User: How does this minibinder sit on its target, a ferredoxin from Eubacteriales?

Target: MKMNRNEMEALYAFGCPNLKATVERLRMVAALAPDPVAKKLFYMFSVKLSAEGVERWYRCFYCKLRVLKNYKC

Starting binder: QLVSFGGPPPRLRDPNEPKENEEILEQSKDSKLSLYKDDNRQFVDLERKSNGSTTIISFLLPGEKATPEEIAYFKSAMKEYDKLVNQ

Predicted structure:
């Protein structure tokens, strides 16, 4: 799976190591956001993260993302 | 950037943080929509309880008071969200 910059920013802002919790948070943000572009971004990203097999790599990817953002971003 | 949502970005709020100036706009079994004031800023909070944990997404409103149109929007958004998660 490939993520664009907006999806990585959303994951950094709202994500956590738990995939199920992250998906729920993204859907809450999509519900609350008044801008239709933002709503679609957050909702569609939550759907991408719900795809089969994501659970196998998500936690490791999220932890690496936090490290990269803190040191090099 | 997340700041491109047409205003300040939404963010997570600590559910253990005190809420002294909360006005409940809408409440369901597992969700609560409220207004929260801090200094001269007004926030809309969407709170969800799931499996013994609580998540709060907070959105800073552009003015010092929520407008009737903003309140109507967020009430409708919460009702749509509740329909999705309760199916």
């Amino acid at each position: 799976m490939k993520m664009n910059r907006n999806e990585m920013e959303a994951l950094y802002a709202f994500g956590c190591p738990n995939l199920k919790a992250t998906v729920e948070r993204l859907r809450m943000v999509a519900a609350l956001a008044p801008d239709p572009v933002a709503k679609k971004l957050f909702y569609m990203f939550s759907v991408k993260l719900s795809a089969e097999g994501v659970e196998r790599w998500y936690r490791c990817f999220y932890c690496k993302l936090r490290v990269l953002k803190n040191y090099k971003c | 950037q997340l700041v491109s949502f047409g205003g300040p970005p939404p963010r997570l709020r600590d559910p253990n943080e005190p809420k002294e100036n909360e006005e409940i706009l809408e409440q369901s079994k597992d969700s609560k929509l409220s207004l929260y004031k801090d200094d001269n800023r007004q926030f809309v909070d969407l709170e969800r309880k799931s499996n013994g944990s609580t998540t709060i997404i907070s959105f800073l409103l552009p003015g010092e008071k929520a407008t009737p149109e903003e309140i109507a929007y967020f009430k409708s958004a919460m009702k749509e969200y509740d329909k999705l998660v309760n199916q």

Advisor: Binder strand residues Leu46, Thr55, Ile57 and Phe59 cover a hydrophobic helical patch formed by target Met28, Val29 and Leu32. From the binder's helix, Tyr73 hydrogen-bonds to target Lys39 and the backbone of target Ala33. All structures and outcomes here are computed, not measured.

User: Rate I57Y as a change to binding.

Advisor: Very harmful, by prediction. Ile57 rests on target Met28, Val29 and Leu32, whereas tyrosine leaves no reliable pose. Its ring is probably too bulky, so the parent sequence stays.

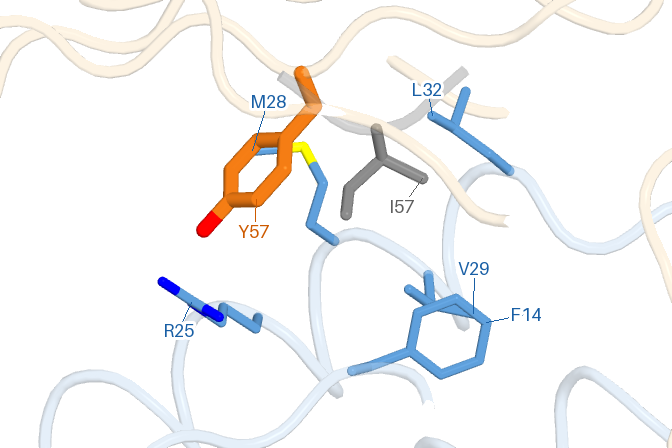
I57Y beside target Met28, Val29 and Leu32, with the old side chain gray, the new orange and target residues blue. Throughout, dashed lines are the polar contacts of just the one model drawn; the text goes by what most predictions agree on, which may be fewer bonds.

User: Would ordering T55K give me a better binder?

Advisor: No, a worse one is predicted. Lysine keeps threonine's contact with target Met28, reaches Ala21 and forms a salt bridge with Glu24. Those gains don't explain the decline.

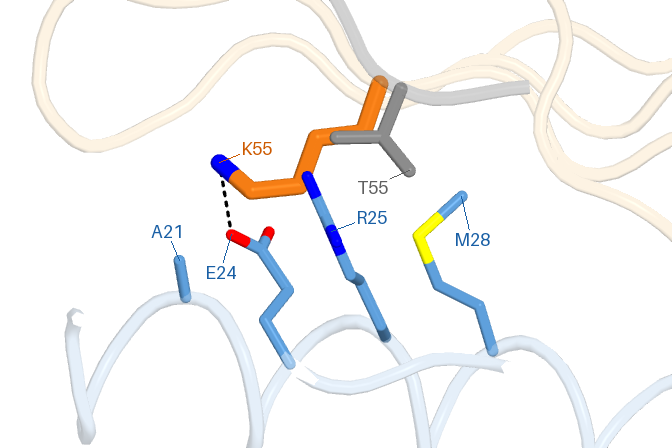
T55K beside target Ala21, Glu24 and Met28.

User: Can I order V3I without losing binding?

Advisor: Yes, predicted binding holds steady. Val3 has no lasting contact, while isoleucine reaches target Ala38, Leu41 and Phe42. That brings no clear benefit, so valine stays.

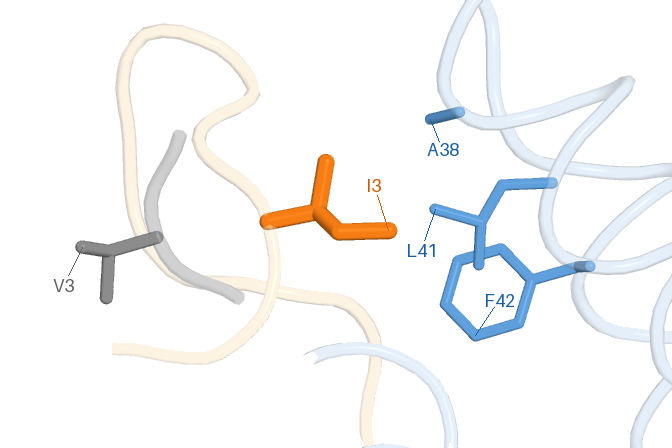
V3I near target Ala38, Leu41 and Phe42, with the old binder superimposed on the new pose.

User: Might P10A bind more poorly?

Advisor: No, it is expected to bind better. Proline touches target Val29; alanine meets Phe14 instead. The pose shifts, bringing binder Val3 onto target Ala13 and binder Phe5 onto target Asn6 and Ala10, though binder Ile57 leaves target Leu32. Removing proline's rigid ring may let the strand settle. This becomes the parent sequence.

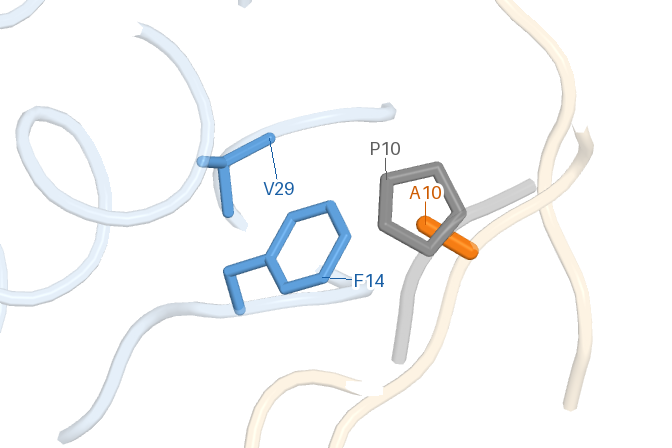
P10A beside target Phe14 and Val29.

User: How does T55Y rate?

Advisor: Harmful, the predictions suggest. Tyrosine adds target Arg25 to the existing Met28 contact. Since lysine also fares worse, this position may prefer a small, strand-friendly residue like threonine.

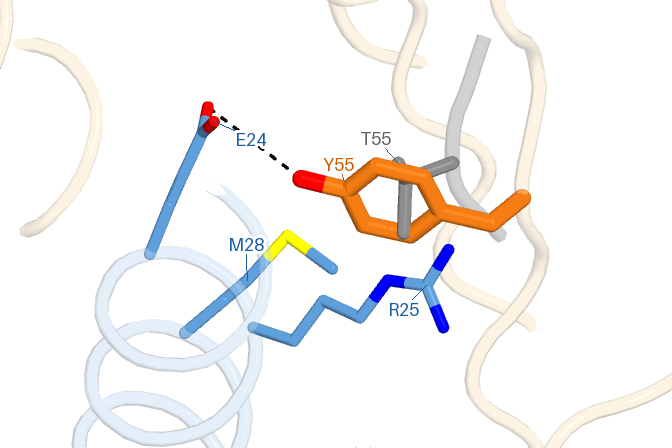
T55Y beside target Arg25 and Met28.

User: Would L46M with A77I give me a better binder?

Advisor: No, a far worse one in the model. Leu46 lies against target Met28 and Leu32, and binder Ala77 also meets that leucine. The candidate has no dependable pose. Crowding is plausible, but neither swap can be blamed individually.

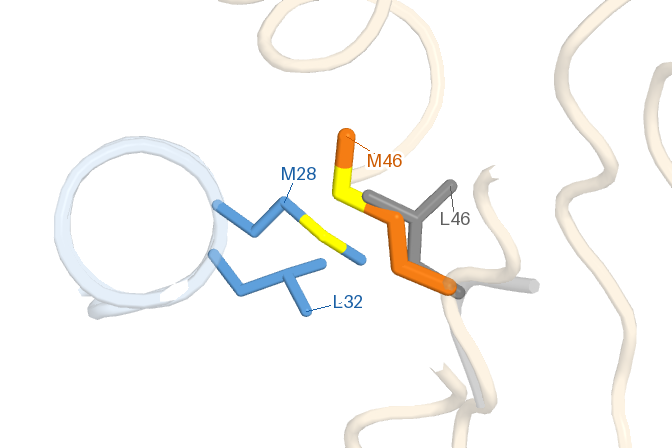
L46M beside target Met28 and Leu32.

User: Can I order Y73R without risking binding?

Advisor: No, predicted binding drops sharply. Tyr73 packs against target Leu32, Ala33 and Pro34, hydrogen-bonding to the backbone of the first two and to Lys39. Arginine keeps none of this, and binder Phe74 and Ala77 also lose contacts.

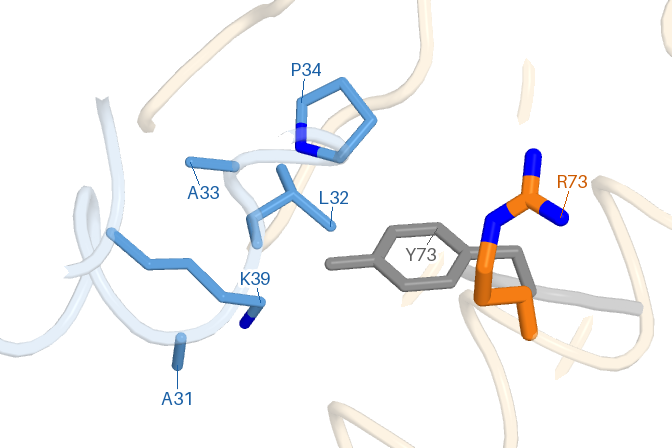
Y73R beside target Leu32, Ala33, Pro34 and Lys39.

User: Might Y73K bind more poorly?

Advisor: Yes, much poorer binding is expected. Lysine likewise loses all of tyrosine's contacts. A flexible, positive chain probably cannot replace the ring and hydroxyl, especially near target Lys39.

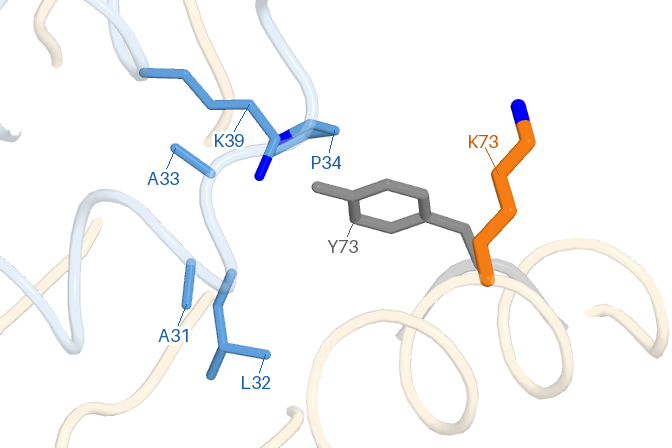
Y73K beside target Leu32, Ala33, Pro34 and Lys39.

User: Rate L33H.

Advisor: Strongly harmful, as computed. Binder Leu33 only grazes target Leu32, yet histidine leaves the pose uncertain. So slight a contact doesn't explain that; the leucine may support the binder's own fold.

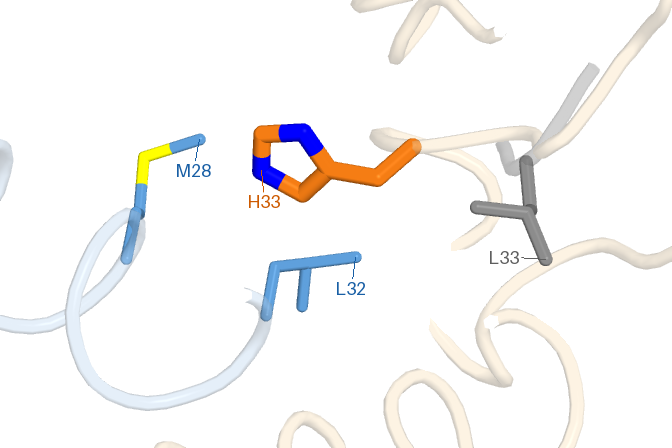
L33H near target Met28 and Leu32, with the variant superimposed on the earlier pose.

User: Would F74M give me a better binder?

Advisor: No, the prediction is worse. Phe74 spans target Leu32 and Pro34. Methionine keeps only Leu32, which binder Ala77 stops touching. A broad ring seems to bridge these hydrophobic residues better.

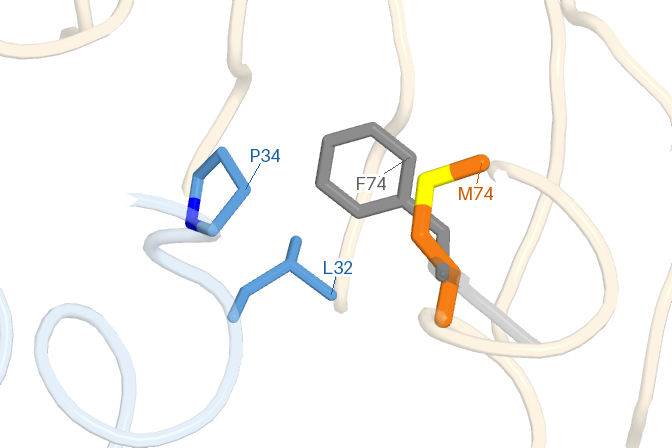
F74M beside target Leu32 and Pro34.

User: Can I safely order L33Y with Y73I?

Advisor: No, modelled binding falls steeply. No credible pose remains. Isoleucine lacks Tyr73's hydrogen-bonding hydroxyl, and tyrosine adds bulk where binder Leu33 brushes target Leu32. Either swap could be responsible.

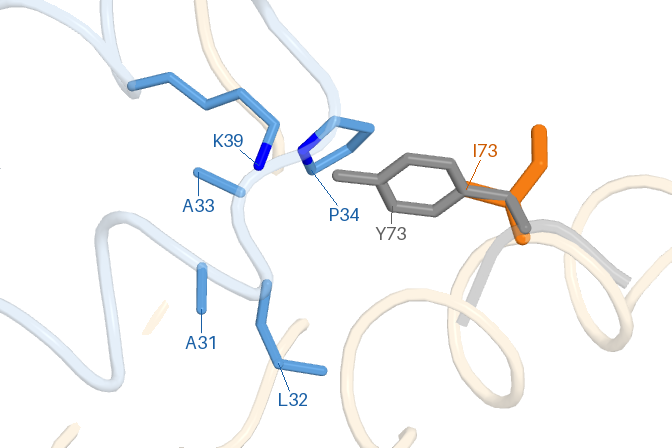
Y73I near target Leu32, Pro34 and Lys39, with the variant superimposed on the earlier pose.

User: Might I57M weaken binding?

Advisor: Yes, weaker binding is expected. Methionine keeps isoleucine's current contacts with target Phe14, Met28 and Val29 and adds Arg25, but binder Phe5, Tyr73 and Phe74 each lose one. Given the tyrosine result too, a compact, branched shape seems to fit best.

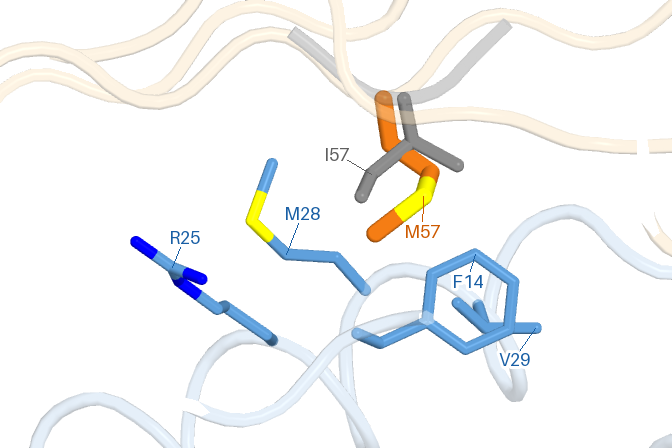
I57M beside target Phe14, Arg25, Met28 and Val29.

User: How do G7Y and L12R rate together?

Advisor: Very harmful, in prediction. Binder Leu12 leans on target Phe14 and Arg25; arginine loses that packing and puts a positive charge near Arg25. Position 7 goes from skimming target Asp35 to skimming Pro34. Repulsion is a likely contributor, though it isn't isolated.

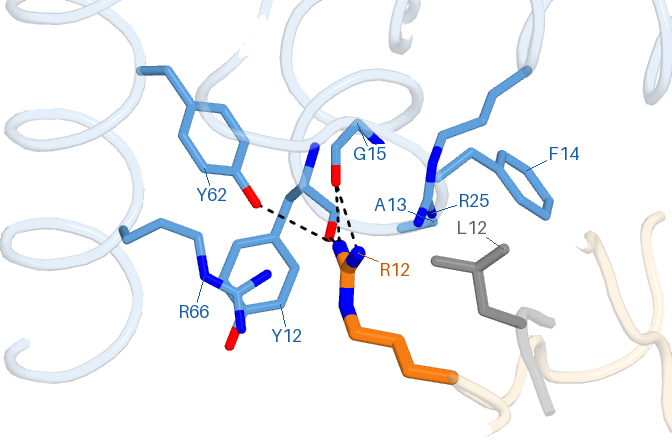
L12R beside target Phe14 and Arg25.

User: Would G6L with A10I give me a better binder?

Advisor: No, the model makes it equivalent. Binder Ile10 adds target Val29 and Ala33 to alanine's Phe14 contact, while position 6 loses its faint touch on target Asp35. The pose shifts, and binder Val3, Phe5 and Pro8 lose contacts, perhaps cancelling the gain. Neither swap is kept.

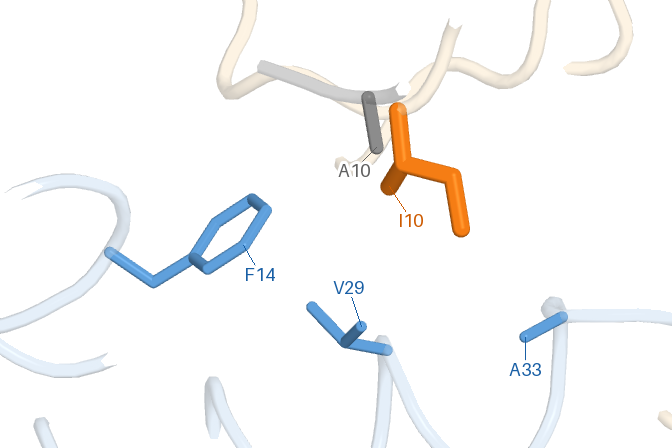
A10I beside target Phe14, Val29 and Ala33.

User: Can I order L12N with R48H without losing binding?

Advisor: No, binding is predicted to drop. Asn12 hydrogen-bonds to target Arg25 but gives up Phe14, while His48 touches target Met28 as arginine does. Lost hydrophobic cover may be the cost, but either swap could contribute.

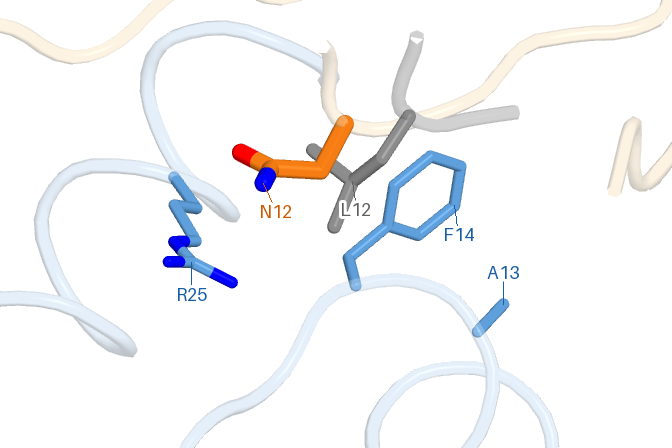
L12N beside target Phe14 and Arg25.

User: Might L46F bind more poorly?

Advisor: No, it is expected to bind better. Phenylalanine meets the same target Met28 and Leu32 as leucine, so no new partner explains the gain. Its ring may fill the space more snugly. This is now the parent sequence.

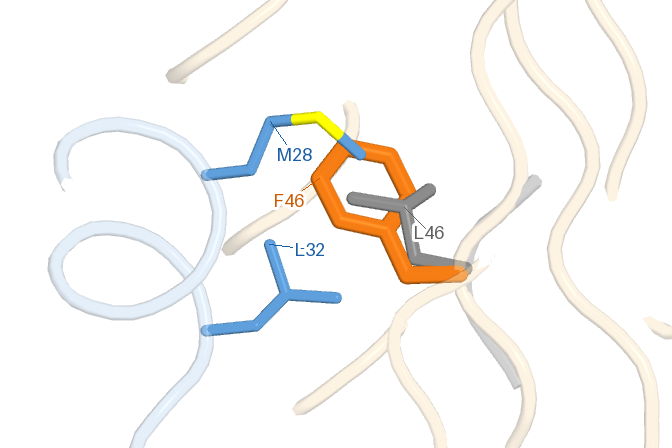
L46F beside target Met28 and Leu32.

User: Rate K32R with N51G.

Advisor: Neutral, by prediction. Neither binder position holds a steady target contact before or after, which fits the result. The parent sequence stays.

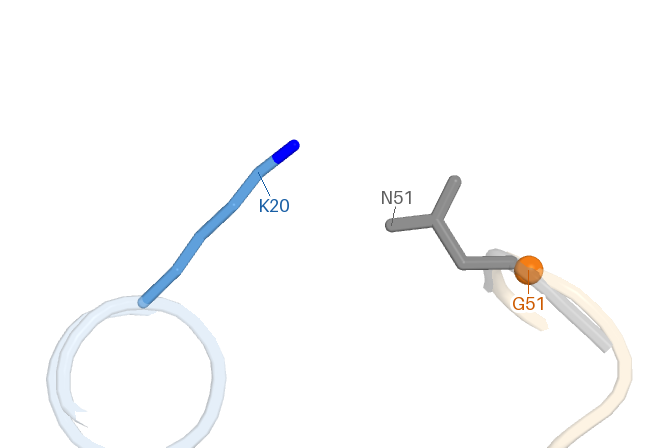
N51G near target Lys20.

User: Would P9S with S31N give me a better binder?

Advisor: Yes, a better one is predicted, and both swaps are kept. Neither position has a lasting target contact before or after, and binder Leu12, Ile57 and Tyr81 each lose one. The contacts don't explain the gain, and neither swap can be credited alone.

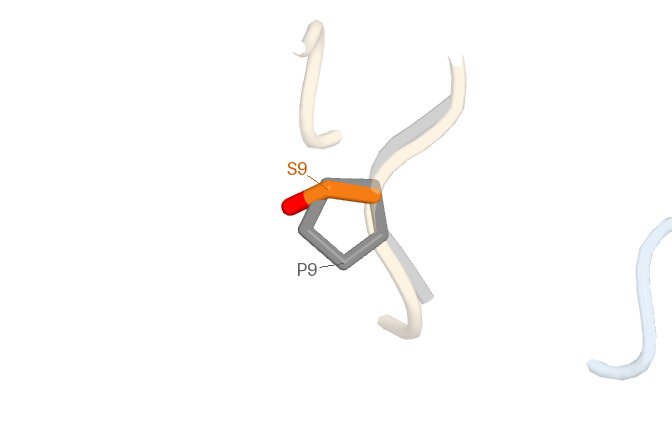
P9S, with no target residue close enough to draw.

User: Which design is best overall?

Advisor: The one carrying P9S, P10A, S31N and L46F. It has a confident modelled interface and is predicted to bind far better than the start.

Final binder: QLVSFGGPSARLRDPNEPKENEEILEQSKDNKLSLYKDDNRQFVDFERKSNGSTTIISFLLPGEKATPEEIAYFKSAMKEYDKLVNQ

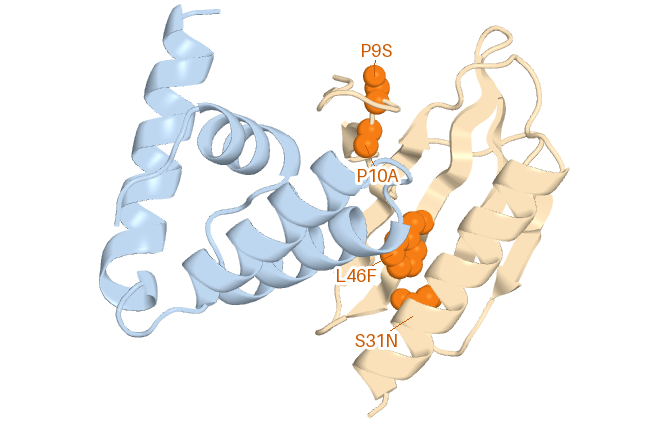
The final complex, with the target pale blue, the binder pale orange and changed side chains as orange spheres.

User: What does this target want from a binder?

Advisor: The predictions favor well-fitted hydrophobic cover over target Met28, Val29 and Leu32: aromatic Phe46, branched Ile57 and small Thr55, alongside Phe59 and Tyr81. Around target Leu32 and Pro34, they favor the binder's Phe74 and especially Tyr73, which combines ring packing with hydrogen bonds. Binder Ala10 and Leu12 suit target Phe14, while binder Arg48 and Ser50 offer polar partners to target Glu24.

They argue against positive side chains at binder position 73, larger ones at 55 and 57, and replacing binder Leu33. Charged or polar residues at position 12 also look risky, though that evidence comes from paired swaps. Extra contacts alone often bring no predicted gain.